# Reading a nanobody interface with L-dopachrome isomerase, swap by swap

The surface this nanobody covers on L-dopachrome isomerase from Diversispora epigaea is made mostly of loops, where acidic and basic side chains lie among aromatic and aliphatic ones. All structures and binding outcomes here were estimated by computation, and none has been measured.

Target sequence: MPVIEVKTNVKVQNHHEFLTELSTLIADLLDRTVAVTWASLEDCKSLYFASNNDPAYIVRVKSVFTIDLEHNKETSKKLSEFFYNKLGAPNDRGIIFFADPGKENCGWNGTTLVALDV

Starting nanobody: QVQLVESGGGLAKPGGSLRLSCVATGTTSNKLPEGWYRQAPGKDRELVAEIGSRGSTKYADSVKGRFTISRDDAKNAVYLQMSDLKSEDTAVYYCNIEGVRVSKGRVYFEYYWGQGTRVTVSS

Predicted complex (target, then binder):
Amino acid sequence: MPVIEVKTNVKVQNHHEFLTELSTLIADLLDRTVAVTWASLEDCKSLYFASNNDPAYIVRVKSVFTIDLEHNKETSKKLSEFFYNKLGAPNDRGIIFFADPGKENCGWNGTTLVALDV
Amino acid sequence: QVQLVESGGGLAKPGGSLRLSCVATGTTSNKLPEGWYRQAPGKDRELVAEIGSRGSTKYADSVKGRFTISRDDAKNAVYLQMSDLKSEDTAVYYCNIEGVRVSKGRVYFEYYWGQGTRVTVSS
């Protein structure tokens, strides 16, 4: 169940198109299905890096699968390409945080991902 | 409906090898990672290994370098090759498939489990 959250100071004209493409990309990169992928976008906010508001982004990626140094390098590369193309933000004006919270630390449907015995 | 049948468990000596098999019948509309879990007496069930539809793998630290997960999509099968077995590997091993069903715009996230296959490692 991948989660990607994007904060940017770039106004995105079509949020639906952006989130559709982002959801497909992150699900593929993390070897998960888009059917249980979460994606959010916050644009039009004051976001500074290096004391200016040139195009930039702060991104958080959470998944219980394919989060490690080798995978994170590839995911960072592909996401940075996507954000450059969609936001015009240079790679060095974006930061991406990766986390594997563990299934026991993910709540869904009133329980955790570990406790789903069906 | 999905049914899972594990096989390949048994008795092994330390340093030995076993190959577990899990065959699934039925289908899901979404392909999620397939995995192996184990439960030792008096302990909680723990992850051993997971494999994604594109072949990405994840291993528990305790089995890295000794166990290998693989899949054969044509046979709807997932395998666990266990090598350099240790007494702490003694457990009942379960395979699972994560199912995703969408009905009337709602997502149902379900796990399917087999009956388990016992692995005993003793000197």
């Amino acid at each position: 169940m991948p989660v990607i959250e994007v904060k940017t100071n770039v106004k995105v004209q079509n949020h639906h198109e952006f989130l559709t493409e982002l959801s497909t990309l992150i699900a593929d990169l993390l070897d998960r299905t888009v059917a249980v992928t979460w994606a959010s976008l916050e644009d039009c906010k004051s976001l500074y890096f290096a004391s200016n508001n040139d195009p930039a982004y702060i991104v958080r990626v959470k998944s219980v699968f394919t989060i490690d140094l080798e995978h994170n390098k590839e995911t960072s590369k592909k996401l940075s390409e996507f954000f450059y193309n969609k936001l015009g933000a240079p790679n060095d004006r974006g930061i991406i945080f990766f986390a594997d919270p563990g299934k026991e630390n993910c709540g869904w449907n009133g329980t955790t991902l570990v406790a789903l015995d069906v | 409906q999905v049914q899972l049948v594990e096989s390949g468990g048994g008795l092994a000596k330390p340093g030995g090898s076993l190959r577990l098999s899990c065959v699934a019948t039925g289908t899901t509309s979404n392909k999620l990672p397939e995995g192996w879990y184990r439960q030792a007496p008096g302990k909680d069930r723990e992850l051993v290994a997971e494999i994604g539809s594109r072949g990405s793998t994840k291993y528990a630290d305790s089995v890295k370098g000794r166990f290998t997960i693989s899949r054969d999509d044509a046979k709807n099968a997932v395998y666990l090759q266990m090598s350099d077995l240790k007494s702490e590997d003694t457990a009942v091993y379960y395979c699972n498939i994560e199912g995703v069903r969408v009905s009337k715009g709602r997502v149902y996230f379900e796990y399917y489990w087999g009956q388990g296959t016992r692995v005993t490692v003793s000197s």

Residues are numbered sequentially along each chain, not by an antibody scheme. Every swap was made in the binder, and each candidate was built from and compared with the baseline, the best design up to that point.

## 1. Y111V

Y111, in CDR3, rested against target L116. Taken alone, Y111V was predicted to bind about as tightly as the baseline and was not kept. Valine reached target L116 and D117, while binder N30 picked up target A35. The aromatic ring seemed dispensable here.

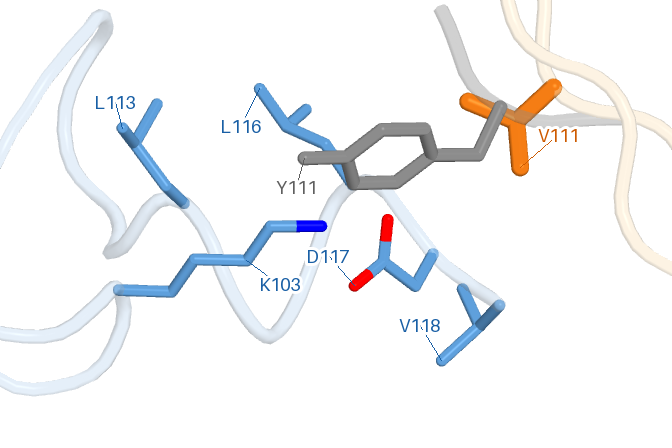
Y111V near target L116 and D117, with the old side chain gray, the new one orange and target residues blue. Dashes in these pictures mark polar contacts in a single prediction; a bond that most other predictions lack is treated as absent in the text.

## 2. S53I

S53, in CDR2, hydrogen-bonded to target D31 through both backbone and side chain. Benchmarked against the baseline, S53I ranked about equally for predicted binding and was set aside. Isoleucine has no hydroxyl and kept only the backbone bond, suggesting that the side-chain bond added little.

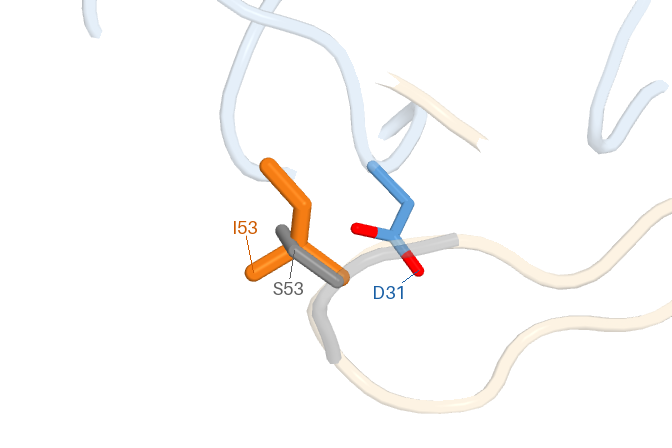
S53I beside target D31.

## 3. L32Q + R54K

L32, in CDR1, only grazed target T33 and V36. R54, in CDR2, lay against target D28 and D31, with a salt bridge and a backbone-mediated hydrogen bond to each. Introducing L32Q + R54K raised predicted affinity, and the pair entered the baseline.

Q32 found no lasting partner. K54 kept the salt bridge to target D28, along with the backbone bond and packing at D31. The thinner set of contacts did not explain the gain, and neither swap could be credited separately.

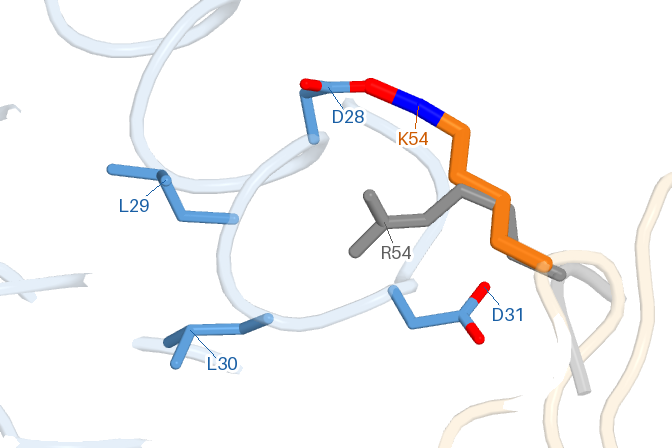
R54K beside target D28, L29, L30 and D31.

## 4. F109Y

F109, in CDR3, sat on a nonpolar patch formed by target M1, V36 and W108. F109Y looked like a wash in the predictions, so phenylalanine stayed. Tyrosine held target V36 and W108 but lost M1, and its hydroxyl apparently found nothing useful to do.

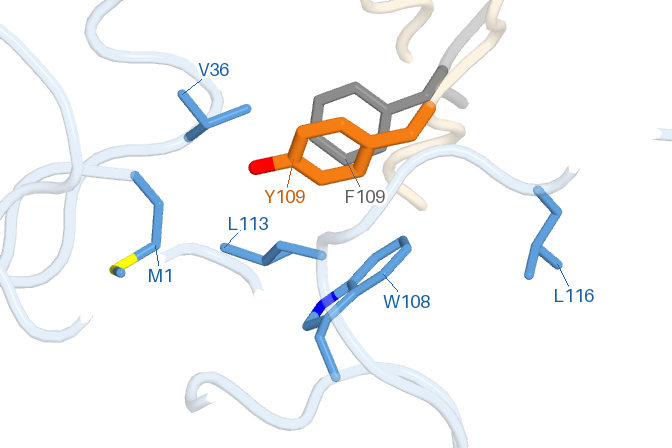
F109Y among target M1, V36, W108, L113 and L116.

## 5. S56T + V102P

S56, in CDR2, hydrogen-bonded to target D31 through backbone and side chain, and nestled against D31 and F65. V102, in CDR3, brushed target A35. Taken together, the swaps appeared binding-neutral in the model and were dropped. Threonine, which retains a hydroxyl, preserved the serine's contacts and added target T66, while proline stayed as peripheral as valine.

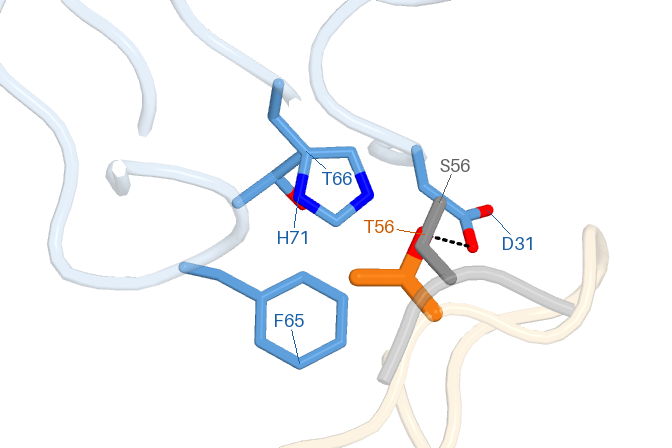
S56T near target D31, F65, T66 and H71.

## 6. I51L + S53D

In CDR2, I51 made only glancing contact with target F65, and S53 hydrogen-bonded to target D31. The binder was changed by I51L + S53D, with no net effect on predicted binding, and the baseline stood. L51 remained marginal, and D53 kept the backbone bond. That an acid was tolerated next to target D31 again suggested that this side chain mattered little.

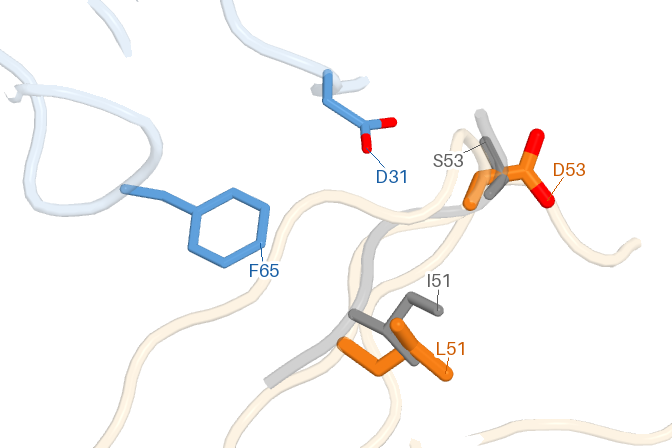
S53D and I51L with target D31 and F65.

## 7. E50D

In this baseline, E50 of CDR2 leaned on target F65. Taken alone, E50D was expected to bind less tightly and was rejected. Aspartate still met target F65, but its negative charge lay close to target D117. Binder Y37 gained a hydrogen bond and packing with that same residue, while binder P33 lost target R32. Repulsion between the acids and the lost packing may have outweighed the additions.

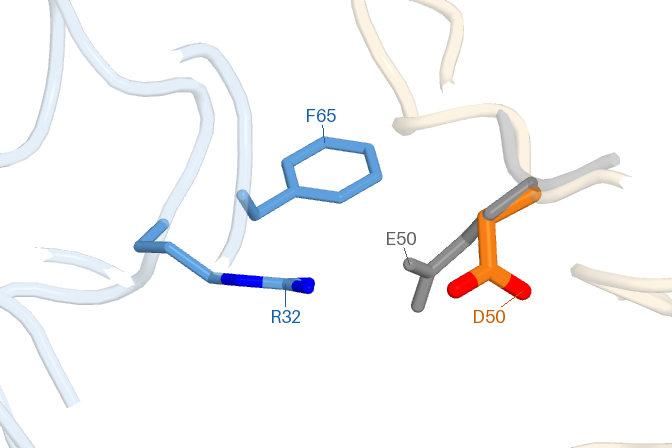
E50D near target R32 and F65.

## 8. S53H

S53 still held target D31 by backbone and hydroxyl. Benchmarked against the baseline, S53H ranked about level for computed binding and was not adopted. Histidine retained just the backbone bond, which probably explained how a ring could stand in for a small polar group.

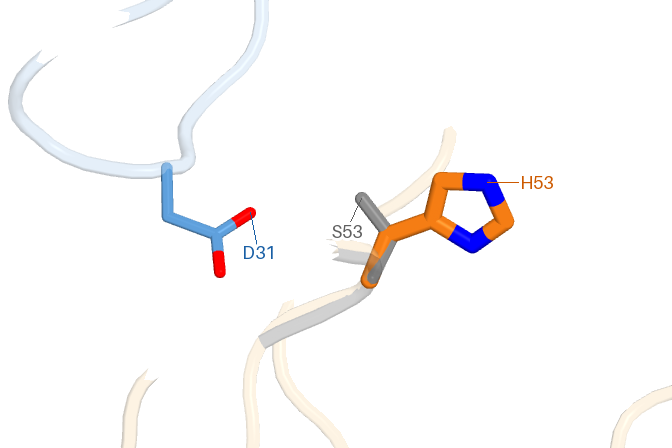
S53H next to target D31.

## 9. F109L

The ring of F109 touched target M1, V36 and W108. Introducing F109L raised modelled affinity, making this candidate the baseline. Leucine contacted only target W108, but binder framework residue W113 now settled against target A115. A smaller nonpolar side chain may have let the neighboring surfaces fit better than either phenylalanine or tyrosine allowed.

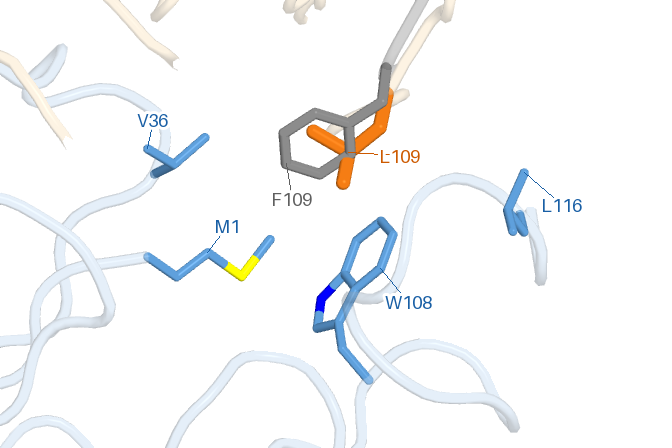
F109L with target M1, V36, W108 and L116.

## 10. S53K

S53 again began with its hydrogen bonds to target D31. S53K looked like an even trade for predicted binding, and serine remained. Lysine kept the backbone bond but formed no salt bridge with target D31, and binder E98 lost its bridge to target R32. Nonpolar, acidic, aromatic and basic replacements had now all fared alike, pointing to the backbone as this position's contribution.

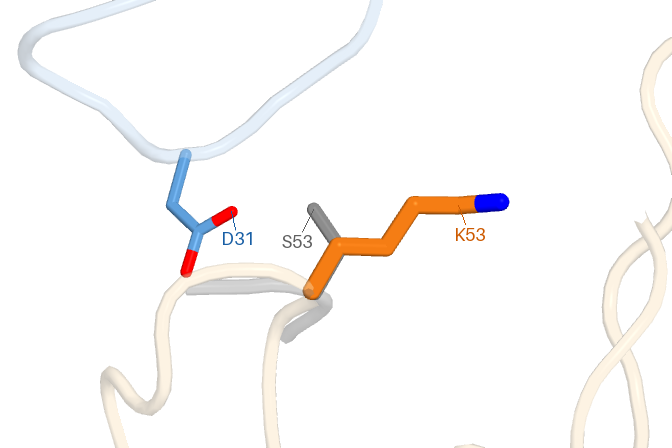
S53K alongside target D31.

## 11. N30S

N30, in CDR1, skimmed target T33. Taken on its own, N30S appeared neutral for computed binding and was left behind. Serine had no persistent contact with the target, and there had probably been little to lose at this edge.

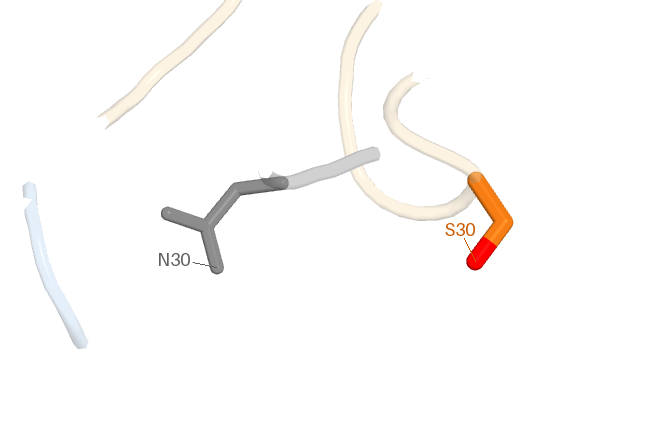
N30S, with the old binder laid onto the new pose and no target residue close enough to draw.

## 12. P33I

P33, in CDR1, lay against target R32 and F65. The binder was changed by P33I, predicted binding was enhanced, and the swap joined the baseline. Isoleucine kept both partners. Binder Q32 gained a hydrogen bond to the backbone of target T33, while binder Y111 lost target V118. The branched side chain may have filled the space better, or removing proline's backbone constraint may have helped position Q32.

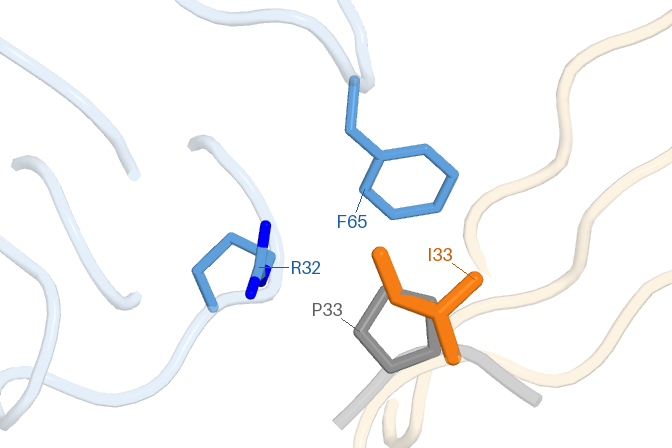
P33I against target R32 and F65.

## 13. I33P + Y111F

I33 touched target R32 and F65, and Y111 now rested on target A115. Taken as a pair, I33P + Y111F was predicted to bind less tightly and was discarded.

Both positions kept their partners, but binder Q32 traded its bond to the target T33 backbone for one to target R32, and binder G55 lost its backbone bond to target D31. Restoring proline plausibly undid the previous gain, although Y111F was not tested alone and may have contributed.

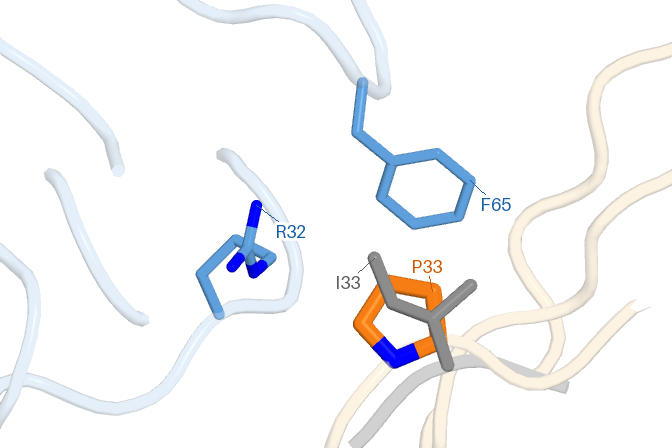
I33P against target R32 and F65.

## 14. V100S

V100, in CDR3, fitted against target T33 and V36. Benchmarked against the baseline, V100S ranked lower for predicted binding, so valine stayed. Serine hardly reached target V36, and binder Q32 lost its bond to the target T33 backbone. A salt bridge gained between binder E98 and target K103 did not compensate, suggesting that this spot needed valine's nonpolar bulk.

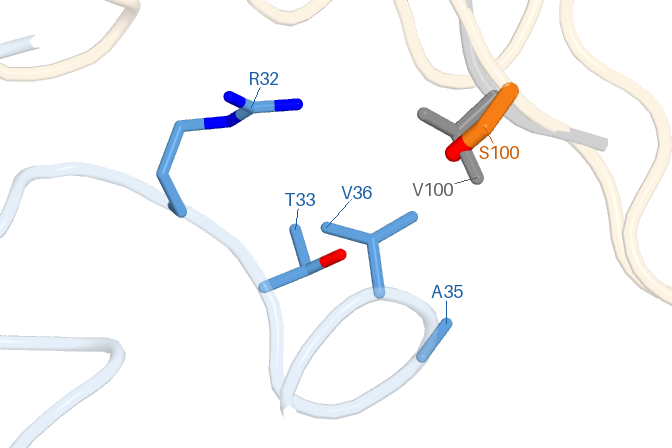
V100S near target R32, T33, A35 and V36.

## 15. S56D + E98R

S56 hydrogen-bonded to target D31 and touched F65, while E98, in CDR3, formed a salt bridge with target R32. Introducing S56D + E98R sharply lowered predicted affinity, and the pair was rejected. The complex could not be modelled reliably, so no new contacts could be read. Each swap risked putting like charges together, D56 by target D31 and R98 by target R32, but their effects could not be separated.

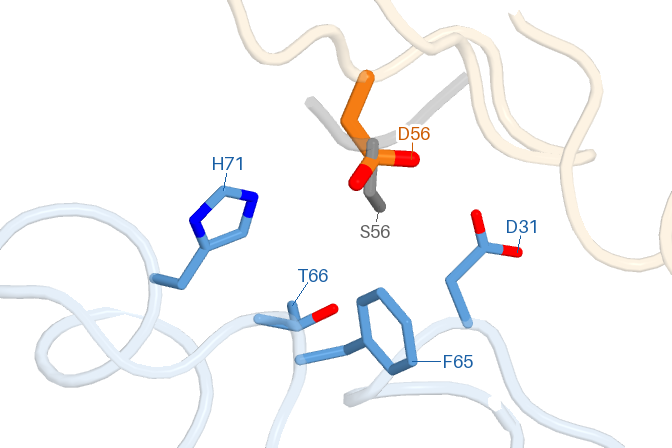
S56D with target D31, F65, T66 and H71.

## 16. L109G

In this baseline, L109 contacted target M1 and W108. L109G looked like a large step backward for modelled binding and was not kept. Glycine, having no side chain, scarcely touched target W108. Going from phenylalanine to leucine had helped, but removing the side chain probably left the nonpolar patch uncovered and may have loosened the loop.

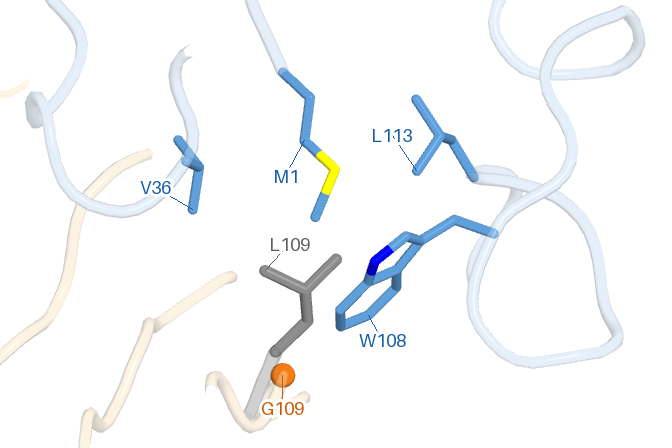
L109G near target M1, V36, W108 and L113.

## 17. E98G

E98 paired with target R32 in a salt bridge. Taken on its own, E98G appeared to disfavor binding strongly in the predictions, and glutamate was retained. Glycine made no stable target contact. Binder I33 lost target R32, binder Q32 shifted its packing from target T33 to R32, and binder L109 gained target L116. The glutamate probably both balanced the arginine's charge and held it in place for CDR1.

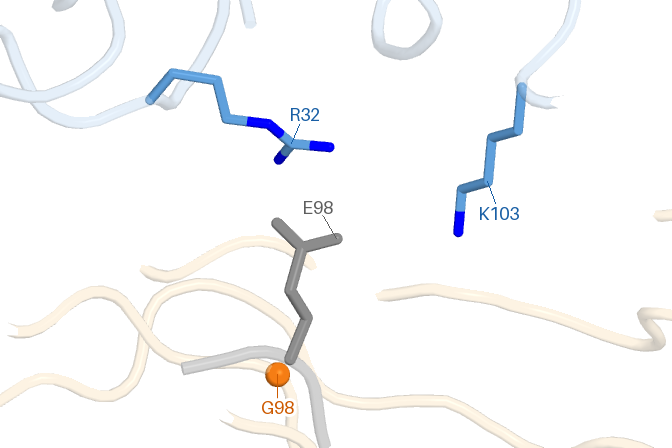
E98G near target R32 and K103.

## What this target wants from a binder

The best design carried L32Q + P33I + R54K + F109L. It was predicted to bind far better than the starting nanobody, with a confidently modelled interface.

Final nanobody: QVQLVESGGGLAKPGGSLRLSCVATGTTSNKQIEGWYRQAPGKDRELVAEIGSKGSTKYADSVKGRFTISRDDAKNAVYLQMSDLKSEDTAVYYCNIEGVRVSKGRVYLEYYWGQGTRVTVSS

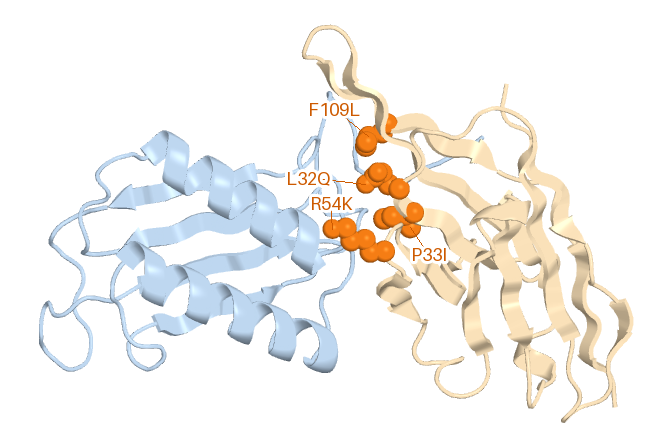
The whole final complex, with the target pale blue, the binder pale orange and side chains that differ from the start as orange spheres.

The predictions favored complementary charges, most clearly binder E98 opposite target R32. In the final model, binder E50 also paired with target K103, and binder K54 and K58 with target D28 and D100. Of these three, only position 50 was tested alone, and it preferred glutamate to the shorter aspartate.

They also favored medium-sized aliphatic side chains: binder I33 on target R32 and F65, binder V100 on target T33 and V36, and binder L109 on target M1 and W108. Beside them, binder Q32 bonded to the backbone of target T33.

Target D31 was cradled by the backbone of binder residues 53 to 56 and the hydroxyls of S53 and S56, although position 53 accepted every replacement tried. Binder positions 30 and 111 also tolerated smaller residues.

The predictions argued against proline at binder position 33, serine at 100, glycine at 98 or 109, and acids placed near the target's own. Extra contacts alone were a poor guide, since some favored swaps made fewer than the residues they replaced.